# Mutations in a minibinder directed at a MarR-type helix-turn-helix protein

The surface covered by the binder comprised several helices and adjoining loops of an HTH MarR-type domain-containing protein from Microbacteriaceae. It was rich in basic side chains, interspersed with small polar and nonpolar ones.

Target sequence: MTSQPTDILESLLTSTHRLTRIAAQETGRTTSPAVWRTLSILTTDGSLRVGDLAKASRVSQPTMTKLLRGLVDDELVYRIADDDDSRAWLIAISDKGTRALVEWRSQLADALGSLFADLDEAEWAVLDHAAQLLATRVSTEAVPA

Starting binder, a helical design of 88 residues: SYYRDYFSSARDLVYFIRYDFEDYDAIAKLLLEFNGLEEDADNWDAALDILFDGDALVSLLESNPDLADYLVDAMADELGDEFYSYFQ

All structures were modelled, and every verdict on binding came from a computed assessment of the interface, with nothing measured. Each candidate carried binder mutations made on the best design up to that point, called the parent.

## 1. p.Arg18Gln, p.Leu48Asp, p.Asp49Ile and p.Tyr86Asp

Together, these mutations ranked worse than the starting design. Binder Gln18 kept the arginine's contacts with target Thr30 and Pro33. However, Asp48 lost the packing against target Thr63, Ile49 lost the salt bridge to target Lys66, and Asp86 hardly reached target Arg18. A new hydrogen bond from binder Asp55 to target Thr30 apparently did not compensate.

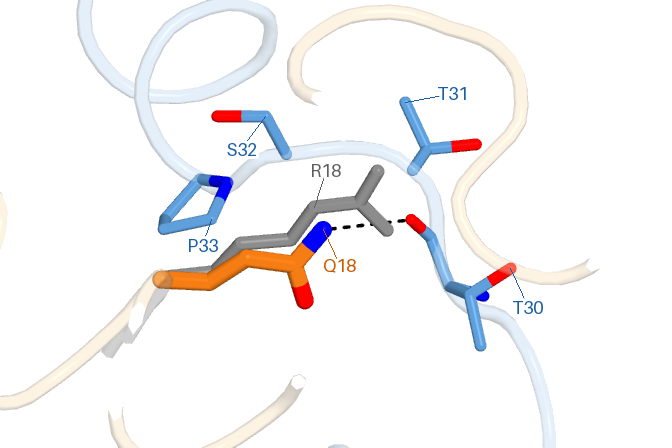
Binder p.Arg18Gln beside target Thr30 to Pro33, with the old side chain gray, the new one orange and target residues blue. In every panel, a dashed line is a polar contact in that particular model; a bond that most other predictions lack is treated as absent in the text.

## 2. p.Asp20Ser

This mutation was predicted to be damaging. Binder Asp20 had formed a salt bridge with target Arg21, which serine only grazed, and the backbone hydrogen bond from binder Tyr19 to target His17 also disappeared. A negative charge probably suited this basic patch.

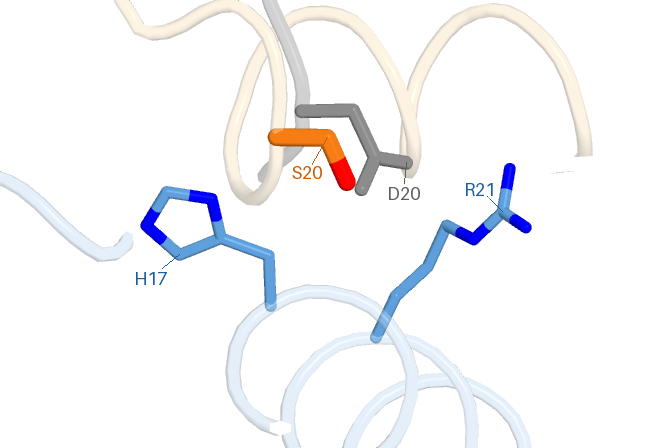
Binder p.Asp20Ser with target His17 and Arg21.

## 3. p.Asp25Val

The valine candidate ranked far worse. In the parent, Asp25 on helix 3 hydrogen-bonded to target Ser60, including its backbone, and to Thr63. Valine's side chain cannot make such bonds, a plausible cause, although the complex could not be modelled reliably.

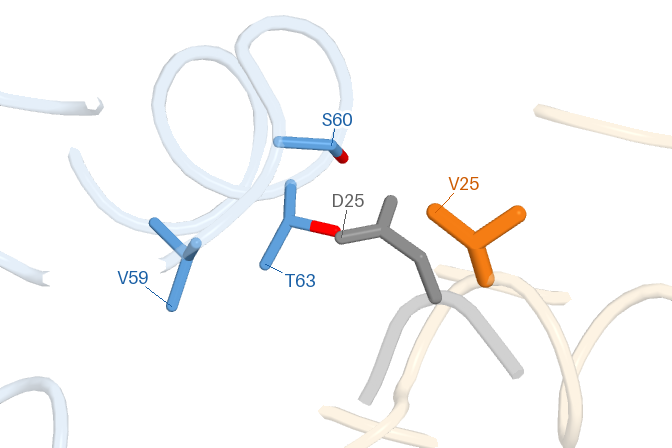
Binder p.Asp25Val near target Val59, Ser60 and Thr63.

## 4. p.Glu22Asp

Shortening this loop residue was predicted to be advantageous, and the candidate became the parent. Binder Glu22 had only brushed target His17 and Arg37, whereas Asp22 formed salt bridges with target Arg37 and Arg58. The same charge seemed better placed on a shorter side chain, outweighing the lost backbone hydrogen bond from binder Tyr19 to target His17.

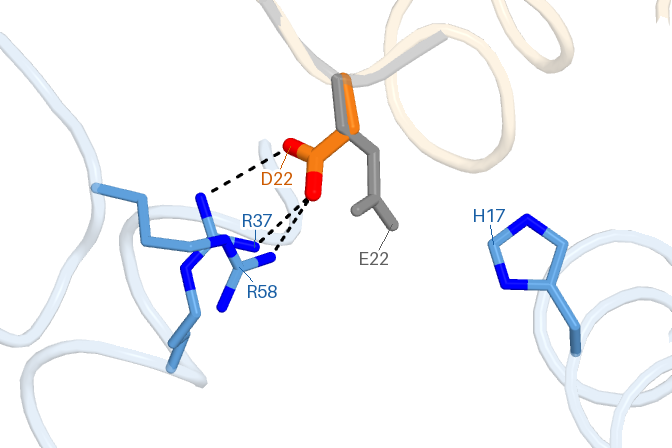
Binder p.Glu22Asp with target His17, Arg37 and Arg58.

## 5. p.Tyr15Gln

Glutamine here ranked far worse than the new parent. Tyr15, on binder helix 2, had lain against target Arg21, Ala24 and Gln25 and hydrogen-bonded to the Arg29 backbone. Only the Gln25 contact survived, suggesting that a flexible amide could not cover the surface as the ring had.

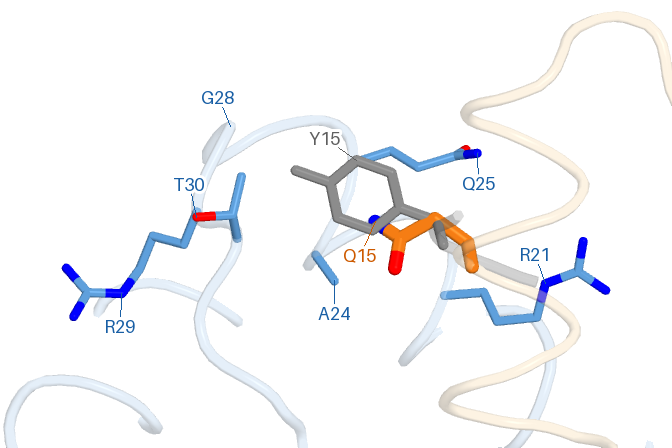
Binder p.Tyr15Gln beside target Arg21, Ala24, Gln25 and Arg29.

## 6. p.Tyr15Phe, p.Tyr19Phe, p.Asp45His and p.Asp49Pro

The combination was predicted to be severely damaging. Both phenylalanines preserved the ring packing, but Phe15 lacked the hydrogen bond to target Arg29. On binder helix 4, His45 and Pro49 gave up the salt bridges to target Lys66, and His45 also that to Arg69. Proline may additionally have strained the helix, but the individual contributions could not be separated.

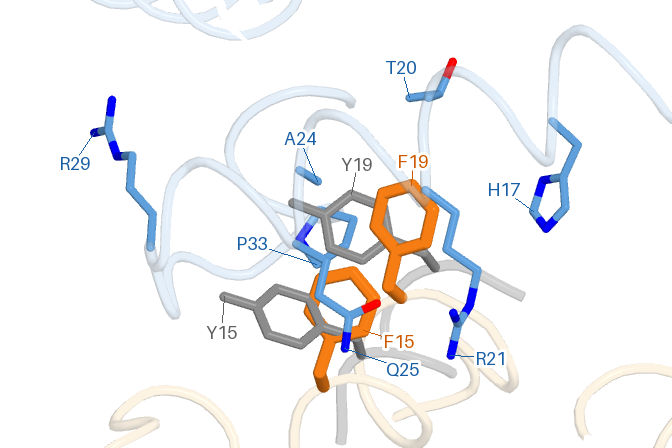
Binder p.Tyr19Phe and p.Tyr15Phe among target Thr20, Arg21, Ala24, Gln25, Arg29 and Pro33.

## 7. p.Arg11Tyr, p.Asp22Glu, p.Leu30Phe and p.Ser85Ala

This set ranked much worse. Restoring binder Glu22 removed the salt bridges to target Arg37 and Arg58, and Ala85 retained only a backbone hydrogen bond to target Arg18. Binder positions 11 and 30 made little or no contact either way. Given candidate 4, the reversion probably explained part of the decline.

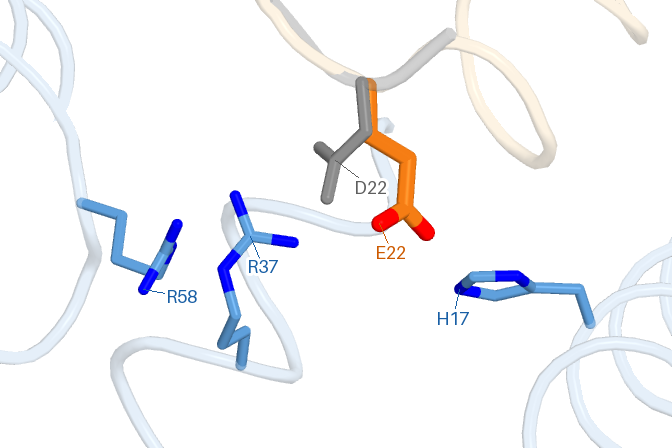
Binder p.Asp22Glu with target His17, Arg37 and Arg58.

## 8. p.Tyr15Glu, p.Arg18Lys, p.Tyr19Arg and p.Leu48Lys

These mutations were predicted to be highly damaging, and no dependable binding arrangement emerged. They put charges in place of the tyrosines that had covered target Arg21 and Ala24, and of the leucine against target Thr63 and Lys66. Lost packing and repulsion from the basic surface were both possible causes.

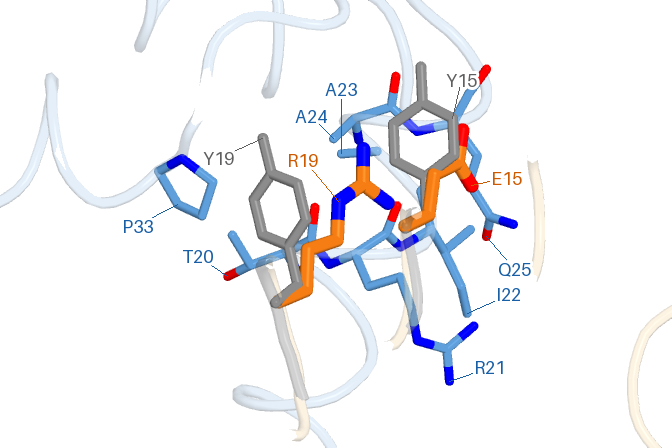
Binder p.Tyr15Glu and p.Tyr19Arg, superimposed on the parent's pose, with target Thr20 to Gln25 and Pro33.

## 9. p.Gly54Leu

Leucine was predicted to be tolerated, ranking about level with the parent, and was not retained. From binder helix 5 it rested against target Thr30, which glycine had scarcely reached, while binder Arg18 gained contact with target Ser32. The extra packing brought no evident benefit.

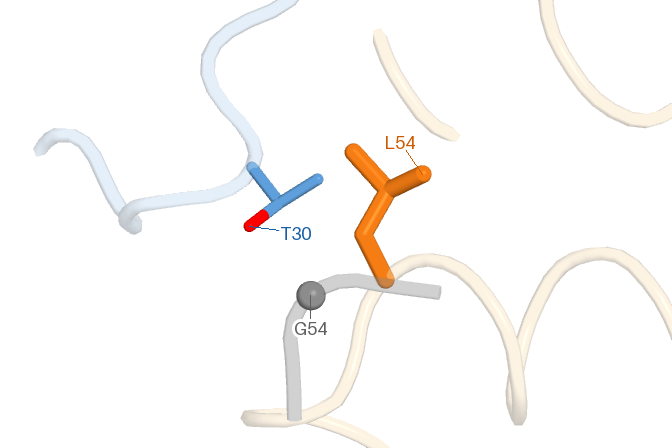
Binder p.Gly54Leu next to target Thr30.

## 10. p.Asp25Thr

With threonine at this position, the design ranked worse. The hydrogen bonds to target Ser60 and Thr63 were lost, as was binder Leu48's packing on the latter. New hydrogen bonds from binder Tyr19 and Asp55 to target His17 and Thr30, respectively, did not rescue it. A hydroxyl appeared to be a poor substitute for the carboxylate.

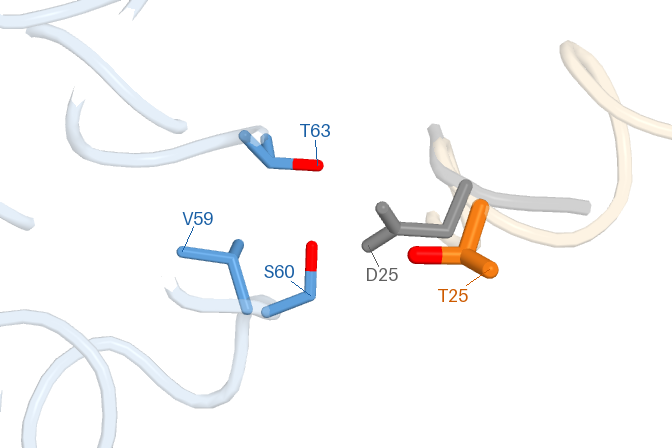
Binder p.Asp25Thr near target Val59, Ser60 and Thr63.

## 11. p.Arg11Lys

This conservative exchange left the ranking essentially unchanged and was not carried forward. Both side chains merely skimmed target Gly28 and Thr30, consistent with a peripheral position. Elsewhere, binder Tyr19 regained its backbone hydrogen bond to target His17, while binder Ser85 lost its own to target Arg18.

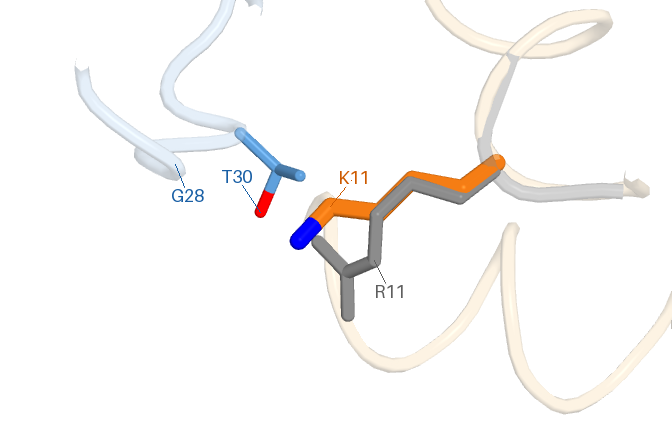
Binder p.Arg11Lys beside target Gly28 and Thr30.

## 12. p.Tyr15Phe

Removing only the hydroxyl was predicted to be damaging. The ring still lay against target Arg21, Ala24 and Gln25, but the bond to the Arg29 backbone was gone. Binder Asp12 also lost its hydrogen bond to target Gln25, and binder Tyr19 its packing on target Thr20 and Arg21. The hydroxyl may therefore have helped seat helix 2.

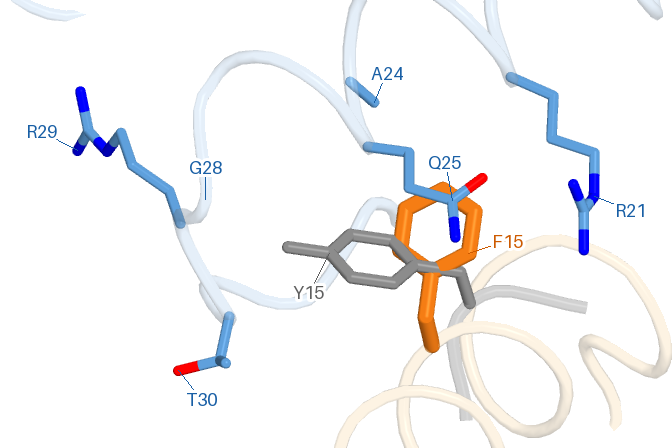
Binder p.Tyr15Phe with target Arg21, Ala24, Gln25 and Arg29.

## 13. p.Tyr15Met, p.Phe16Ile, p.Asp20Ala and p.Asp45Glu

The candidate ranked far worse and could not be placed on the target with confidence. It lacked the binder's Tyr15 ring and Asp20 charge, both of which had engaged target Arg21. Earlier single mutations made these losses likely contributors, without clearing the other changes.

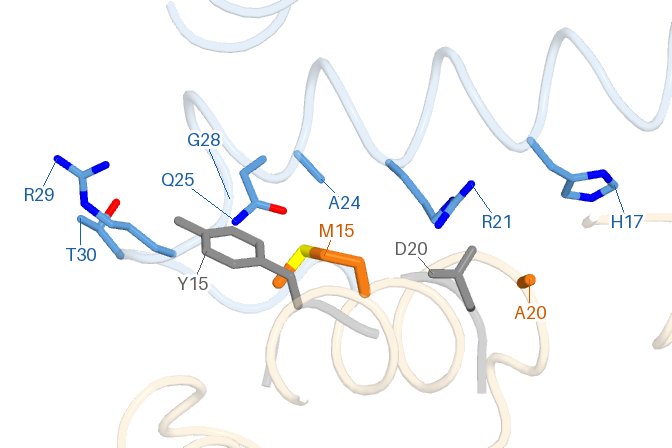
Binder p.Tyr15Met and p.Asp20Ala with target His17, Arg21, Ala24, Gln25 and Arg29.

## 14. p.Tyr19Thr

This substitution was predicted to be strongly damaging. Binder Tyr19 had spanned target Thr20, Arg21, Ala24 and Pro33, whereas threonine made only glancing contact with the proline. Binder Tyr15 also lost its hydrogen bond to target Arg29, suggesting that the neighbouring tyrosines supported each other's placement.

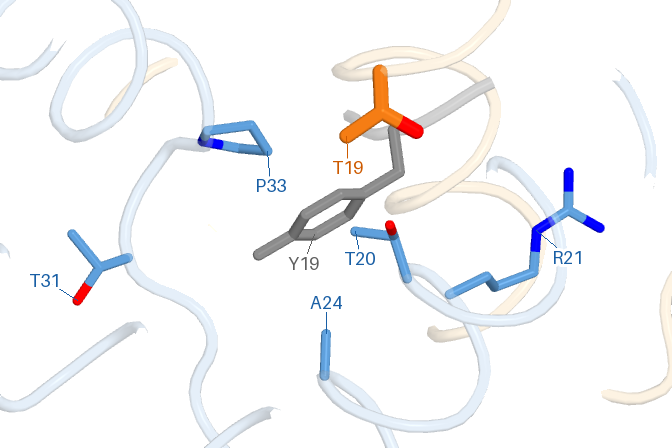
Binder p.Tyr19Thr among target Thr20, Arg21, Ala24 and Pro33.

## 15. p.Tyr86Glu

Glutamate on helix 7 ranked about the same as the parent and was not adopted. It kept the tyrosine's packing against target Arg18 and added salt bridges to that residue and target Arg21, against which binder Phe16 now also rested. The contacts did not explain the lack of improvement.

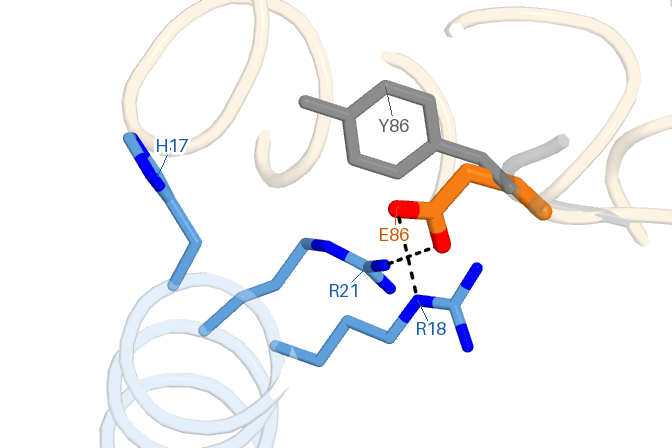
Binder p.Tyr86Glu near target His17, Arg18 and Arg21.

## 16. p.Arg18Gln

On its own, this mutation ranked better and was carried forward. Like the arginine, binder Gln18 hydrogen-bonded to the target Thr30 backbone and lay against Pro33. Binder Asp55 gained hydrogen bonds to target Thr30, although binder Ser85 lost its backbone bond to target Arg18. Removing a positive charge near a basic target may have helped. In candidate 1, the accompanying mutations had probably masked the benefit.

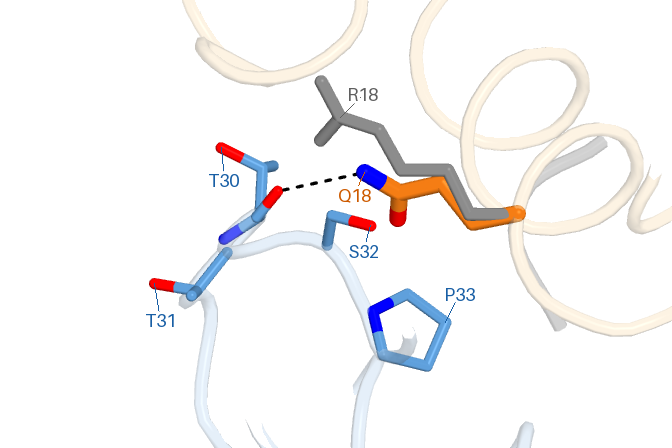
Binder p.Arg18Gln beside target Thr30 to Pro33.

## 17. p.Arg11Leu, p.Gln18Tyr, p.Leu30Met and p.Asp77Glu

The set was predicted to be advantageous, and all four mutations entered the parent. Binder Tyr18 gave up the hydrogen bond to target Thr30 but lay across Ser32 and Pro33. Leu11 lost the arginine's bond to the target Gly28 backbone, and binder Asp12 traded its hydrogen bond with target Gln25 for a salt bridge with Arg21. Binder positions 30 and 77 stayed off the interface. The ring packing and new charge pair were plausible contributors, but no mutation was isolated.

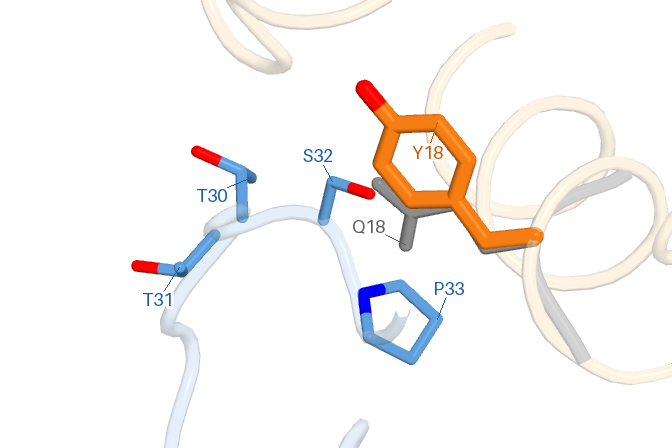
Binder p.Gln18Tyr beside target Thr30 to Pro33.

## 18. p.Phe16Gly, p.Asp25Leu, p.Asp45Glu and p.Phe52Leu

Against the updated parent, this candidate ranked far worse. Binder Leu25 lost the hydrogen bonds to target Ser60 and Thr63, and Glu45 paired with target Lys66 but no longer Arg69. Binder Leu52 reached only target Thr63, where phenylalanine had also covered Lys66 and Leu67, and Gly16 lost a marginal contact with target Arg21. Several of these losses may have added up.

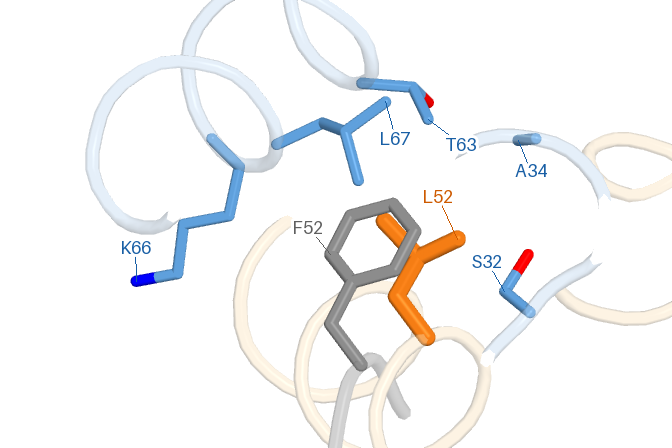
Binder p.Phe52Leu with target Ser32, Ala34, Thr63, Lys66 and Leu67.

## 19. p.Asp25Lys

Reversing this charge was predicted to be severely damaging. Lysine made no persistent contact where aspartate had bonded to target Ser60 and Thr63, and binder Leu48 slipped off the latter. A restored hydrogen bond from binder Asp12 to target Gln25 did not offset this. As with the other replacements, the site seemed to prefer a compact, negatively charged acceptor.

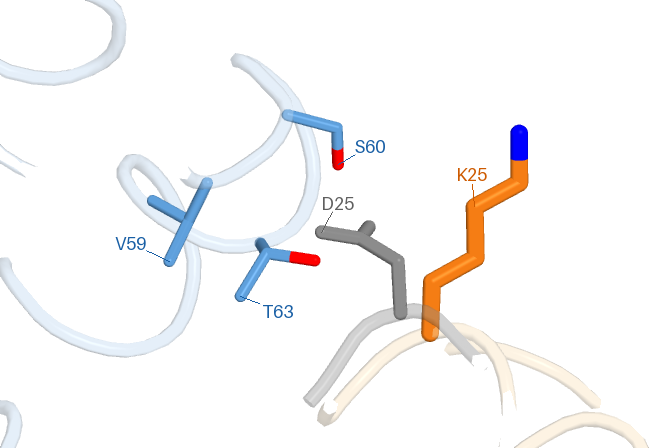
Binder p.Asp25Lys near target Val59, Ser60 and Thr63.

## The final design and the target's preferences

Candidate 17 was the best overall, ranking far better than the start with a confidently predicted interface. Relative to the start, it carried p.Arg11Leu, p.Arg18Tyr, p.Glu22Asp, p.Leu30Met and p.Asp77Glu.

Final sequence: SYYRDYFSSALDLVYFIYYDFDDYDAIAKMLLEFNGLEEDADNWDAALDILFDGDALVSLLESNPDLADYLVDAMAEELGDEFYSYFQ

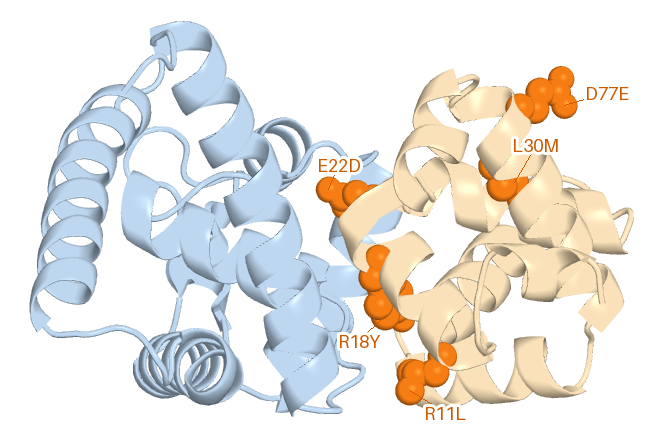
The whole final complex, with the target pale blue, the binder pale orange and side chains differing from the start as orange spheres.

The predictions favored aromatic packing from binder helix 2, supported by precisely placed acids. Tyrosine was preferred at binder positions 15 and 19, covering the target helix around Ala24, with the former's hydroxyl reaching the target Arg29 backbone. At binder position 18, a neutral residue against target Pro33 fared better than arginine.

Aspartate was favored at binder position 20 for target Arg21, at 22 for target Arg37 and Arg58, and at 25 for target Ser60 and Thr63. On helix 4, binder Asp45 and Asp49 paired with the target's Lys66 and Arg69 patch, while binder Leu48 and Phe52 supplied nonpolar packing, although these positions were changed only in combinations.

The predictions argued against removing the rings at binder positions 15 and 19, lengthening Asp22, neutralizing Asp20 or replacing Asp25. Additional contacts at binder positions 54 and 86 were tolerated but offered no predicted gain.